A phenylalanine on one helix of the target, a YCII-related domain-containing protein from Nocardioides, marked the site, where nonpolar helix and strand residues lay among charged neighbors.

Target: MNFLLLLGGPDHHDRWDALSKDERDQAHADFIAFEKALVERGTRLAGDAVGRPETARTIHTDGTVTEGPFAESVEQLGGFILIDVPTIDDATELADLLPKRFATEIRPCLEVKLS

Starting antibody Fv: VH: QVQLQESGPGLVKPSETLSLTCTVSGGSISSDDSYWGWIRQPPGKGLEWIGSIHSSGGKNYNPSLKSRVTISVDTSKNQFSLKMNSMTAADTAVYYCARHEYIEGPENEKLPYLVFDYWGQGTLVTVSS VL: QSALTQPPSVSGAPGQRVAISCTGSSADSRYIGHVHWYQQLPRTAPKLLIYGDDNRPSGVPDRFSGSQSGTSASLVITGLQPEDEADYFCQSLGFLSSRRVFGTGTKVTVL

Folding the sequences together gives this model.
């Protein structure tokens, strides 16, 4: 099953930039631990970091285009990882290895068939 | 001591598929902590990671090349391979195979680092123009 | 464009100090891991020189050192020797992409 992991949280980009050396070192170790565990349980399909909210553009339902993200929220998206693992419990256990200073949302993909 | 050696054709025609094999000796390809990777270097230019594979079958590819690259492992022959479709003159390069290994930091640092610690000699692949 | 940027070349006389920077090219560089350095002597494969920003593998002379600050890393060669004339590449791991990213490379010339 495919699961979308959304990493972020309040002031995510500023909090990331403000990490101390020790906090960055721990974040590096956490991402490596995640990769090591993922290769044993499933597959990484995609992933990337995303830009700050002000780099976004939103096309609204009335067709207008604005700068910024589509949802008004204090939480900011910092990045995503798409994984293929057997269950949501597997995805949750893997996501728990990611840096604990940031929130991770685990969203099942519907895998809509086009037949 | 682990040694890697690339083998395959030195010349490929445009639009054809490159096929390279890396033979691992002095160690097992089935190590739990190792990835096996391909890196290329156009003449006089920098290094570009193509992709890596774990012996369990887990793969990771450079996104810019993913649509035309396949990496595979053959544990019975202690080998891993690269296939790259639709070759062009821009793909002319020295192709390296390398081990991508977890190592720990010294002393009080327990952080694992993922490094390319053993490299093959490299093989020049020319796409005939 | 998402490459780690290095100066194309640096030079120094024997015994001098040279430094090579490795800098992310945009805001995306903030999400890369620890920096590793490779030395590539002419017509040879790269060889691991420094890992985890500042660690030397066994057999690497102590005149090679590394440092890291924010999204930038540096390789420093003190007491420059003629055999240090080579290409030097930084490399890191993209946290979310798991992409292995190499720097643009720096040629060190010993005058």
């Amino acid at each position: 099953m495919n699961f979308l992991l959304l990493l972020g949280g309040p002031d995510h980009h500023d909090r990331w930039d403000a990490l101390s050396k020790d906090e960055r070192d721990q974040a590096h170790a956490d991402f490596i631990a995640f990769e090591k565990a993922l290769v044993e349980r499933g597959t990484r399909l995609a992933g990337d970091a995303v830009g700050r909210p002000e780099t976004a553009r939103t096309i609204h339902t009335d067709g207008t285009v604005t700068e910024g993200p589509f949802a008004e929220s204090v939480e900011q998206l910092g990045g995503f990882i798409l994984i293929d693992v057997p269950t949501i419990d597997d995805a949750t256990e893997l996501a728990d290895l990611l840096p604990k200073r940031f929130a991770t949302e685990i969203r099942p993909c519907l895998e809509v068939k086009l037949s | 001591q682990v040694q890697l050696q690339e083998s395959g054709p030195g010349l490929v025609k445009p639009s054809e598929t490159l096929s390279l094999t890396c033979t691992v000796s002095g160690g097992s390809i089935s190590s739990d902590d190792s990835y096996w990777g391909w890196i290329r270097q156009p003449p006089g230019k920098g290094l570009e990671w193509i992709g890596s594979i774990h012996s369990s079958g887990g793969k990771n590819y450079n996104p810019s090349l993913k649509s035309r690259v396949t990496i595979s492992v053959d544990t019975s022959k202690n080998q891993f391979s690269l296939k790259m479709n639709s070759m062009t003159a821009a793909d002319t390069a020295v192709y390296y195979c390398a081990r991508h290994e977890y190592i720990e930091g010294p002393e009080n640092e327990k952080l694992p680092y993922l490094v390319f610690d053993y490299w093959g000699q490299g093989t020049l692949v020319t796409v005939s123009s | 464009q998402s490459a780690l940027t290095q100066p194309p070349s640096v030079s120094g006389a024997p015994g001098q100090r040279v430094a090579i920077s490795c800098t992310g090219s945009s805001a995306d560089s903030r999400y890369i891991g620890h920096v590793h350095w490779y030395q590539q002597l002419p017509r040879t494969a790269p060889k691991l020189l420094i890992y985890g920003d500042d660690n030397r593998p066994s057999g690497v002379p102590d005149r090679f050192s590394g440092s890291q600050s924010g999204t930038s890393a540096s390789l420093v060669i003190t007491g420059l020797q003629p055999e240090d004339e080579a290409d030097y590449f930084c490399q890191s791991l993209g946290f979310l992409s798991s992409r292995r990213v190499f720097g643009t490379g720096t040629k060190v010339t010993v005058l």

Numbering is sequential along each chain. All structures and effects on binding were computed, not measured.

That residue, target Phe31, met light-chain Phe95 and Leu96 of CDR-L3. CDR-L1 lay against target Trp16 and His28, while the heavy-chain loops covered target Ile32, Lys36 and Val39. Each variant was compared with its parent, the best design up to that point.

Mutating light-chain isoleucine 32 to threonine, leucine 96 to aspartate and serine 97 to tryptophan greatly reduced predicted affinity. The variant could not be placed reliably on the target. Leu96 had rested against target Leu7, Phe31 and Ile81, where burying a carboxylate would probably be costly, although the other mutations may have contributed.

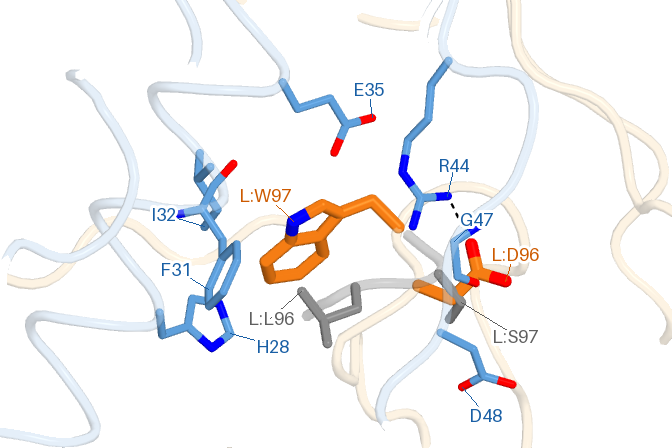
Light-chain leucine 96 to aspartate and serine 97 to tryptophan, old side chains gray and new orange, with target residues including Phe31 and Asp48 in blue. In every panel, a dashed line is a polar contact in that particular model; some don't hold up in repeat predictions, and the text doesn't count them.

Scoring placed heavy-chain tyrosine 102 to tryptophan, with light-chain glycine 33 to histidine and arginine 100 to tyrosine, below the parent. Trp102 still lay against target Ile32 and Lys36, but neither new light-chain residue made a lasting contact. Losing the salt bridge from Arg100 to target Glu35 was one possible cost.

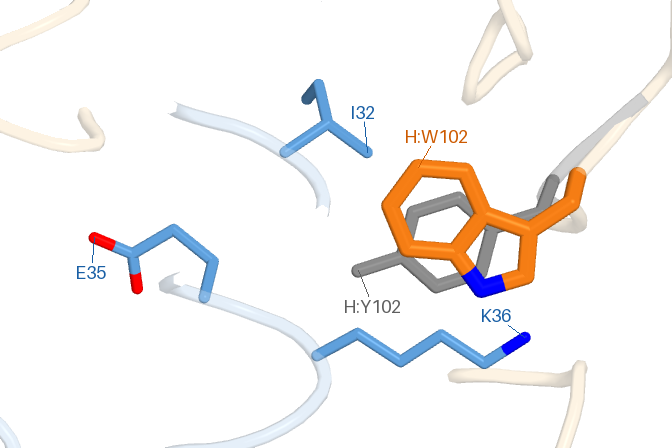
Heavy-chain tyrosine 102 to tryptophan, beside target Ile32, Glu35 and Lys36.

Due to heavy-chain aspartate 33 to glutamate, with light-chain serine 97 to histidine and arginine 100 to lysine, the modelled interaction was severely undermined. No dependable structure emerged. Asp33 and Arg100 had formed salt bridges with target Lys36 and Glu35, respectively. Since both charges were conserved, altered geometry or the bulk of His97 may have been responsible.

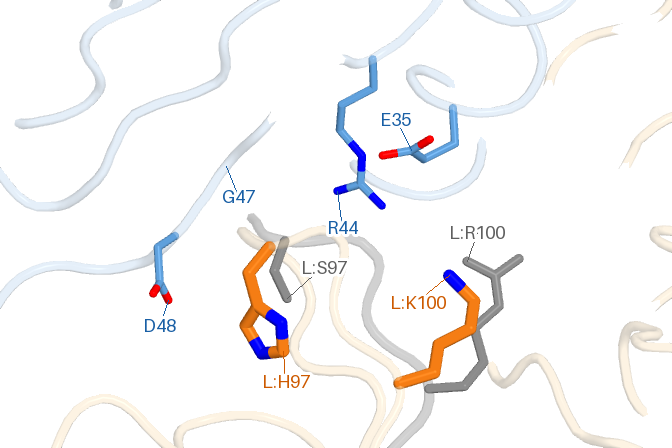
Light-chain serine 97 to histidine and arginine 100 to lysine, near target Glu35 and Asp48.

With light-chain leucine 96 to phenylalanine, predicted binding improved, and the variant became the parent. Phe96 kept the backbone hydrogen bond to target Arg44 and most of the packing, exchanging target Ile81 for Gly78, Gly79 and Phe102. The broader ring presumably filled space left open by the glycines.

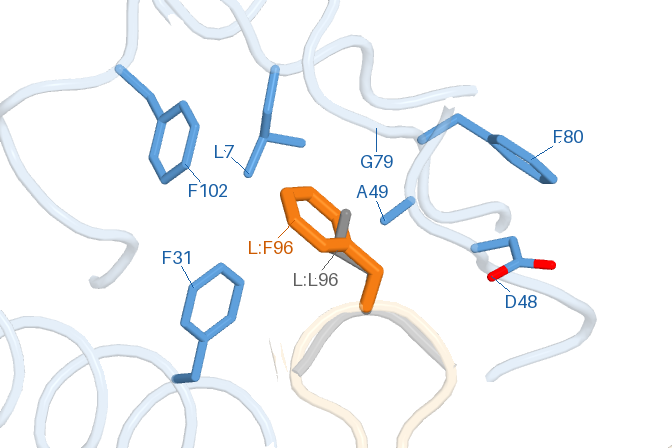
Light-chain leucine 96 to phenylalanine, among target Leu7, Phe31, Gly79 and Phe102.

With heavy-chain aspartate 32 to arginine and glycine 58 to serine applied alongside light-chain glycine 94 to histidine, binding was predicted to be enhanced. All three were carried forward. Arg32 replaced a like-charge approach to target Glu40 with a salt bridge, a plausible benefit, whereas Ser58 and His94 only grazed the target. Light-chain Arg99 gained a bridge to target Asp48 as light-chain Arg100 lost its own.

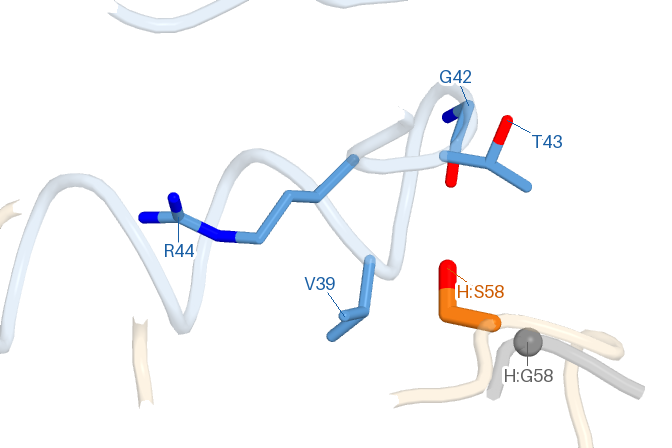
Heavy-chain glycine 58 to serine, the old binder overlaid on the new pose, near target Val39 and Thr43.

Mutating heavy-chain serine 34 and lysine 59 to alanine, and light-chain serine 98 to glycine, enhanced predicted affinity, giving a new parent. Ala34 stayed clear of the target, and Ala59 and Gly98 merely brushed it around Arg44. Removing bulk and positive charge near that target arginine may have eased the fit, as heavy-chain Lys66 and Leu111 recovered earlier contacts.

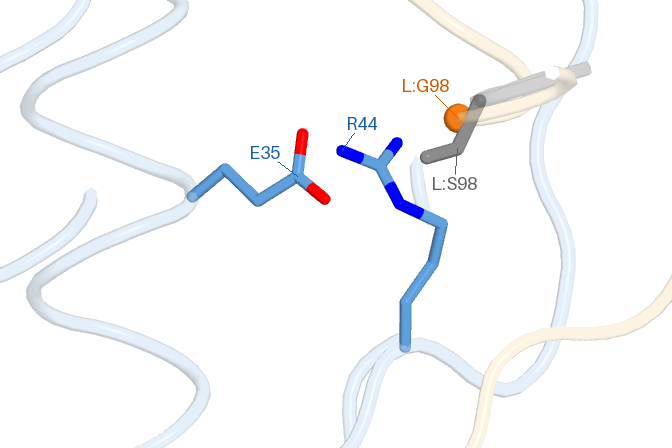
Light-chain serine 98 to glycine, beside target Glu35 and Arg44.

Scoring placed heavy-chain histidine 54 to tyrosine about level with the parent, which was retained. Tyrosine preserved the contact with target Val39 and added packing and a hydrogen bond to target Glu40. Such a bond competes with water, which might explain the lack of gain.

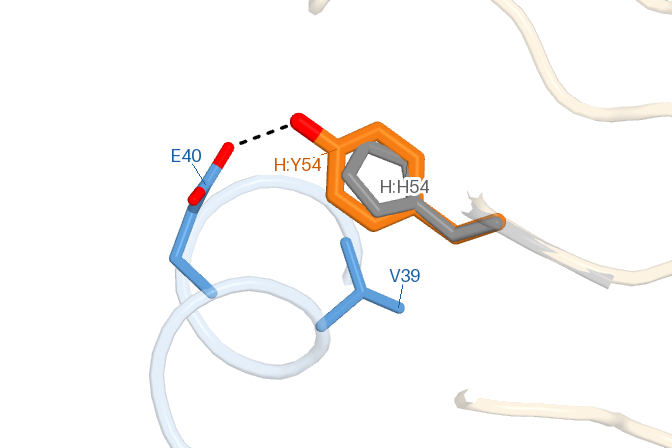
Heavy-chain histidine 54 to tyrosine, beside target Val39 and Glu40.

Due to heavy-chain tyrosine 102 to alanine and leucine 111 to phenylalanine, with light-chain phenylalanine 96 to leucine, the modelled interaction was undermined. Ala102 gave up packing against target Ile32 and Lys36 and a hydrogen bond to the latter's backbone, while Leu96 reversed a favorable mutation. These losses probably outweighed the new contact between Phe111 and target Ala29.

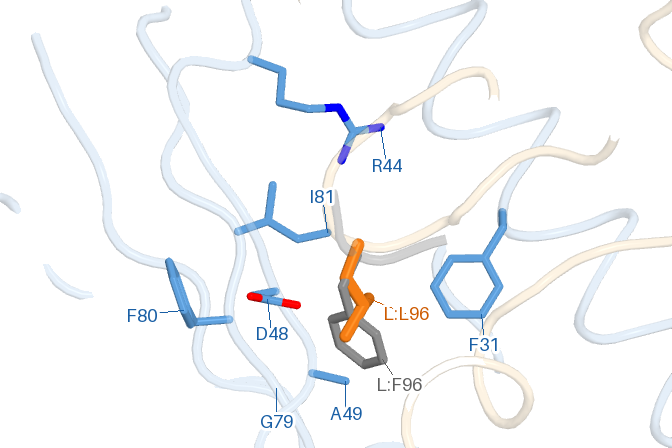
Light-chain phenylalanine 96 to leucine, among target Phe31, Gly79 and Ile81.

As for heavy-chain serine 58 to histidine, with light-chain serine 29 to glycine and arginine 30 to glutamine, predicted binding was essentially unaffected, and the parent stood. His58 lost hydrogen bonds to target Gly42 and Thr43, and Gln30 lost bonds to target His13 and Asp17, among others. Relief of repulsion between Arg30 and target Arg52 may have compensated.

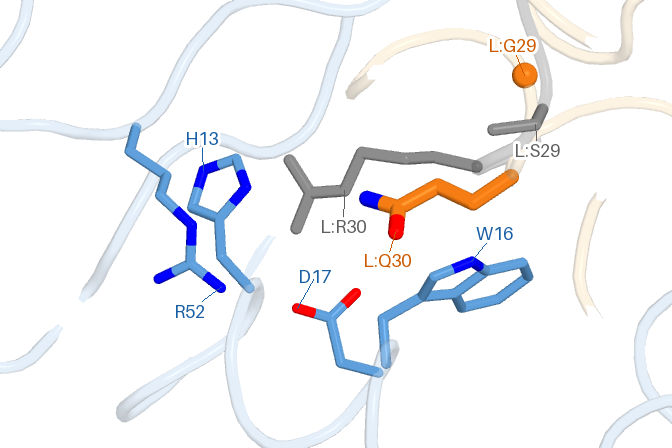
Light-chain arginine 30 to glutamine and serine 29 to glycine, near target His13, Asp17 and Arg52.

With heavy-chain tyrosine 35 to aspartate applied alongside light-chain leucine 93 to tryptophan and serine 97 to threonine, binding was predicted to be enhanced. This variant became the parent. Trp93 settled against target Phe31, Ile32 and Glu35, a surface leucine had scarcely reached, and Thr97 packed against target Asp48. Heavy-chain Asn60 gained a hydrogen bond to target Glu35. Together these apparently outweighed losing the heavy-chain Tyr35 packing and Arg32 salt bridge.

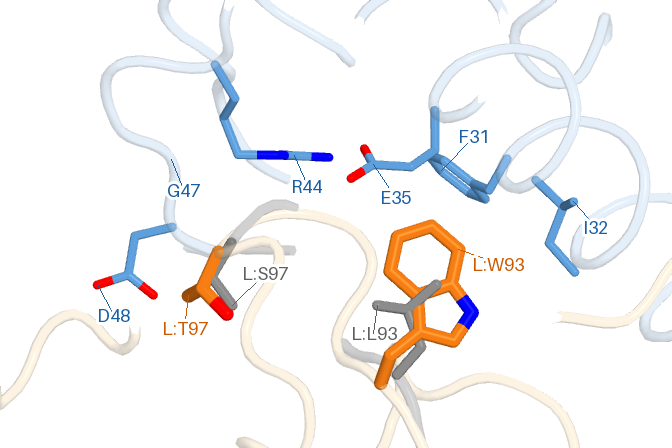
Light-chain leucine 93 to tryptophan and serine 97 to threonine, near target Phe31, Ile32 and Asp48.

Mutating heavy-chain serine 58 to threonine was roughly neutral for predicted affinity and was not kept. Threonine traded hydrogen bonds with target Gly42 and Thr43 for one to the backbone of target Val39 and some added packing, suggesting that either small hydroxyl residue could serve.

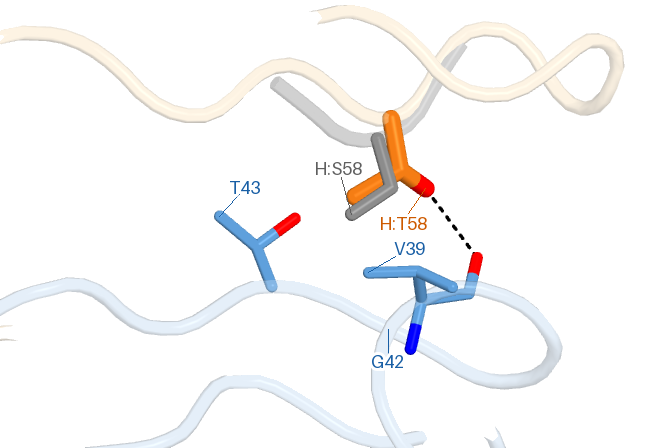
Heavy-chain serine 58 to threonine, beside target Val39, Gly42 and Thr43.

Scoring placed heavy-chain arginine 32 to histidine about level with the parent, which remained. Arginine by then only skimmed target Lys36 and Glu40, so histidine, with no persistent contact, presumably forfeited little.

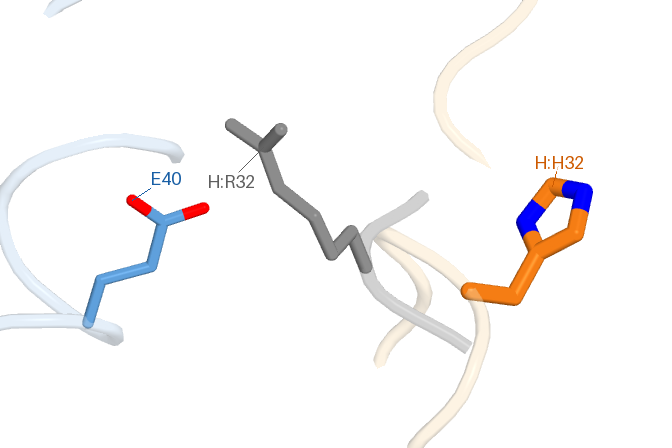
Heavy-chain arginine 32 to histidine, with target Glu40.

Due to heavy-chain serine 58 to phenylalanine, with light-chain arginine 30 to phenylalanine and glycine 98 to serine, the modelled interaction was undermined. Both rings exchanged hydrogen bonds for packing, Phe58 along target Val39 to Gly42 and Phe30 against target Trp16. Similar bonds had earlier proved dispensable, so the added bulk, or the return of Ser98 against target Arg44, seemed a likelier cause.

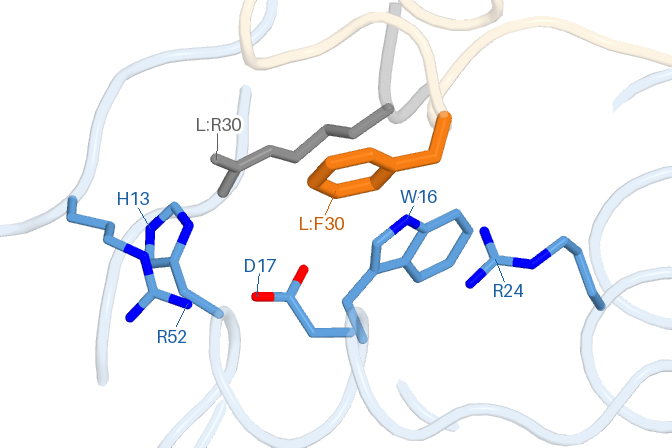
Light-chain arginine 30 to phenylalanine, near target His13, Trp16 and Arg52.

As for heavy-chain tyrosine 102 to phenylalanine, with light-chain tryptophan 93 to leucine and threonine 97 to asparagine, predicted binding suffered. The new phenylalanine preserved the tyrosine's packing, but Leu93 and Asn97 made only glancing contact. The loss of light-chain packing against target Phe31, Ile32, Glu35 and Asp48 was the more probable explanation.

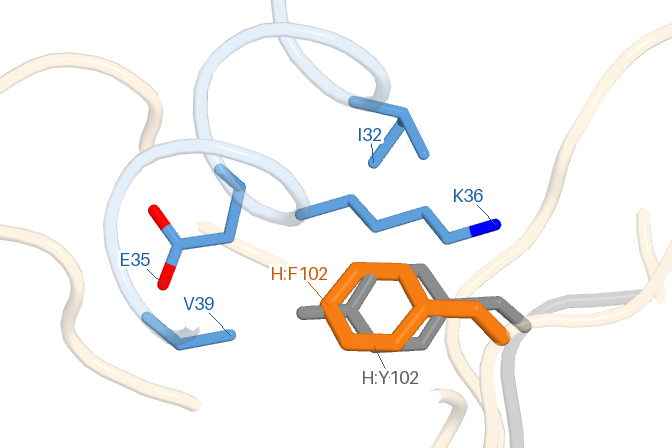
Heavy-chain tyrosine 102 to phenylalanine, beside target Ile32 and Lys36.

The best design carried heavy-chain Arg32, Ala34, Asp35, Ser58 and Ala59 with light-chain Trp93, His94, Phe96, Thr97 and Gly98. Its interface was modelled with confidence, and its predicted binding far surpassed that of the starting antibody.

Final Fv: VH: QVQLQESGPGLVKPSETLSLTCTVSGGSISSRDADWGWIRQPPGKGLEWIGSIHSSGSANYNPSLKSRVTISVDTSKNQFSLKMNSMTAADTAVYYCARHEYIEGPENEKLPYLVFDYWGQGTLVTVSS VL: QSALTQPPSVSGAPGQRVAISCTGSSADSRYIGHVHWYQQLPRTAPKLLIYGDDNRPSGVPDRFSGSQSGTSASLVITGLQPEDEADYFCQSWHFFTGRRVFGTGTKVTVL

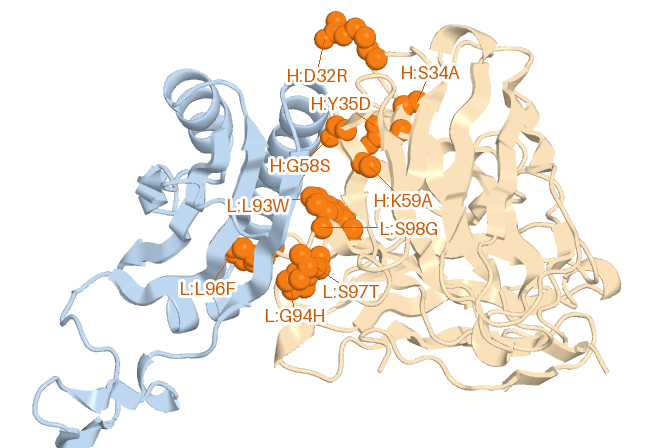
The final complex, target pale blue and binder pale orange, with side chains that differ from the start as orange spheres.

The predictions favored aromatic side chains in CDR-L3 around target Phe31: light-chain Phe96 over the strands, Phe95 against target Trp16 and His28, and Trp93 along the helix. Only the benefit of Phe96 was isolated. The favored designs also had small residues at light-chain 97 and 98, an aromatic ring at heavy-chain 102 against target Ile32, and a polar residue at heavy-chain 58. Salt bridges joined heavy-chain Asp33 to target Lys36 and, once again, light-chain Arg100 to target Glu35, while heavy-chain 32 and 54 tolerated change. On the evidence of combined mutations, the features to avoid were negative charge at light-chain 96, larger side chains at light-chain 97, reshaped salt-bridge partners and the removal of rings from the nonpolar center.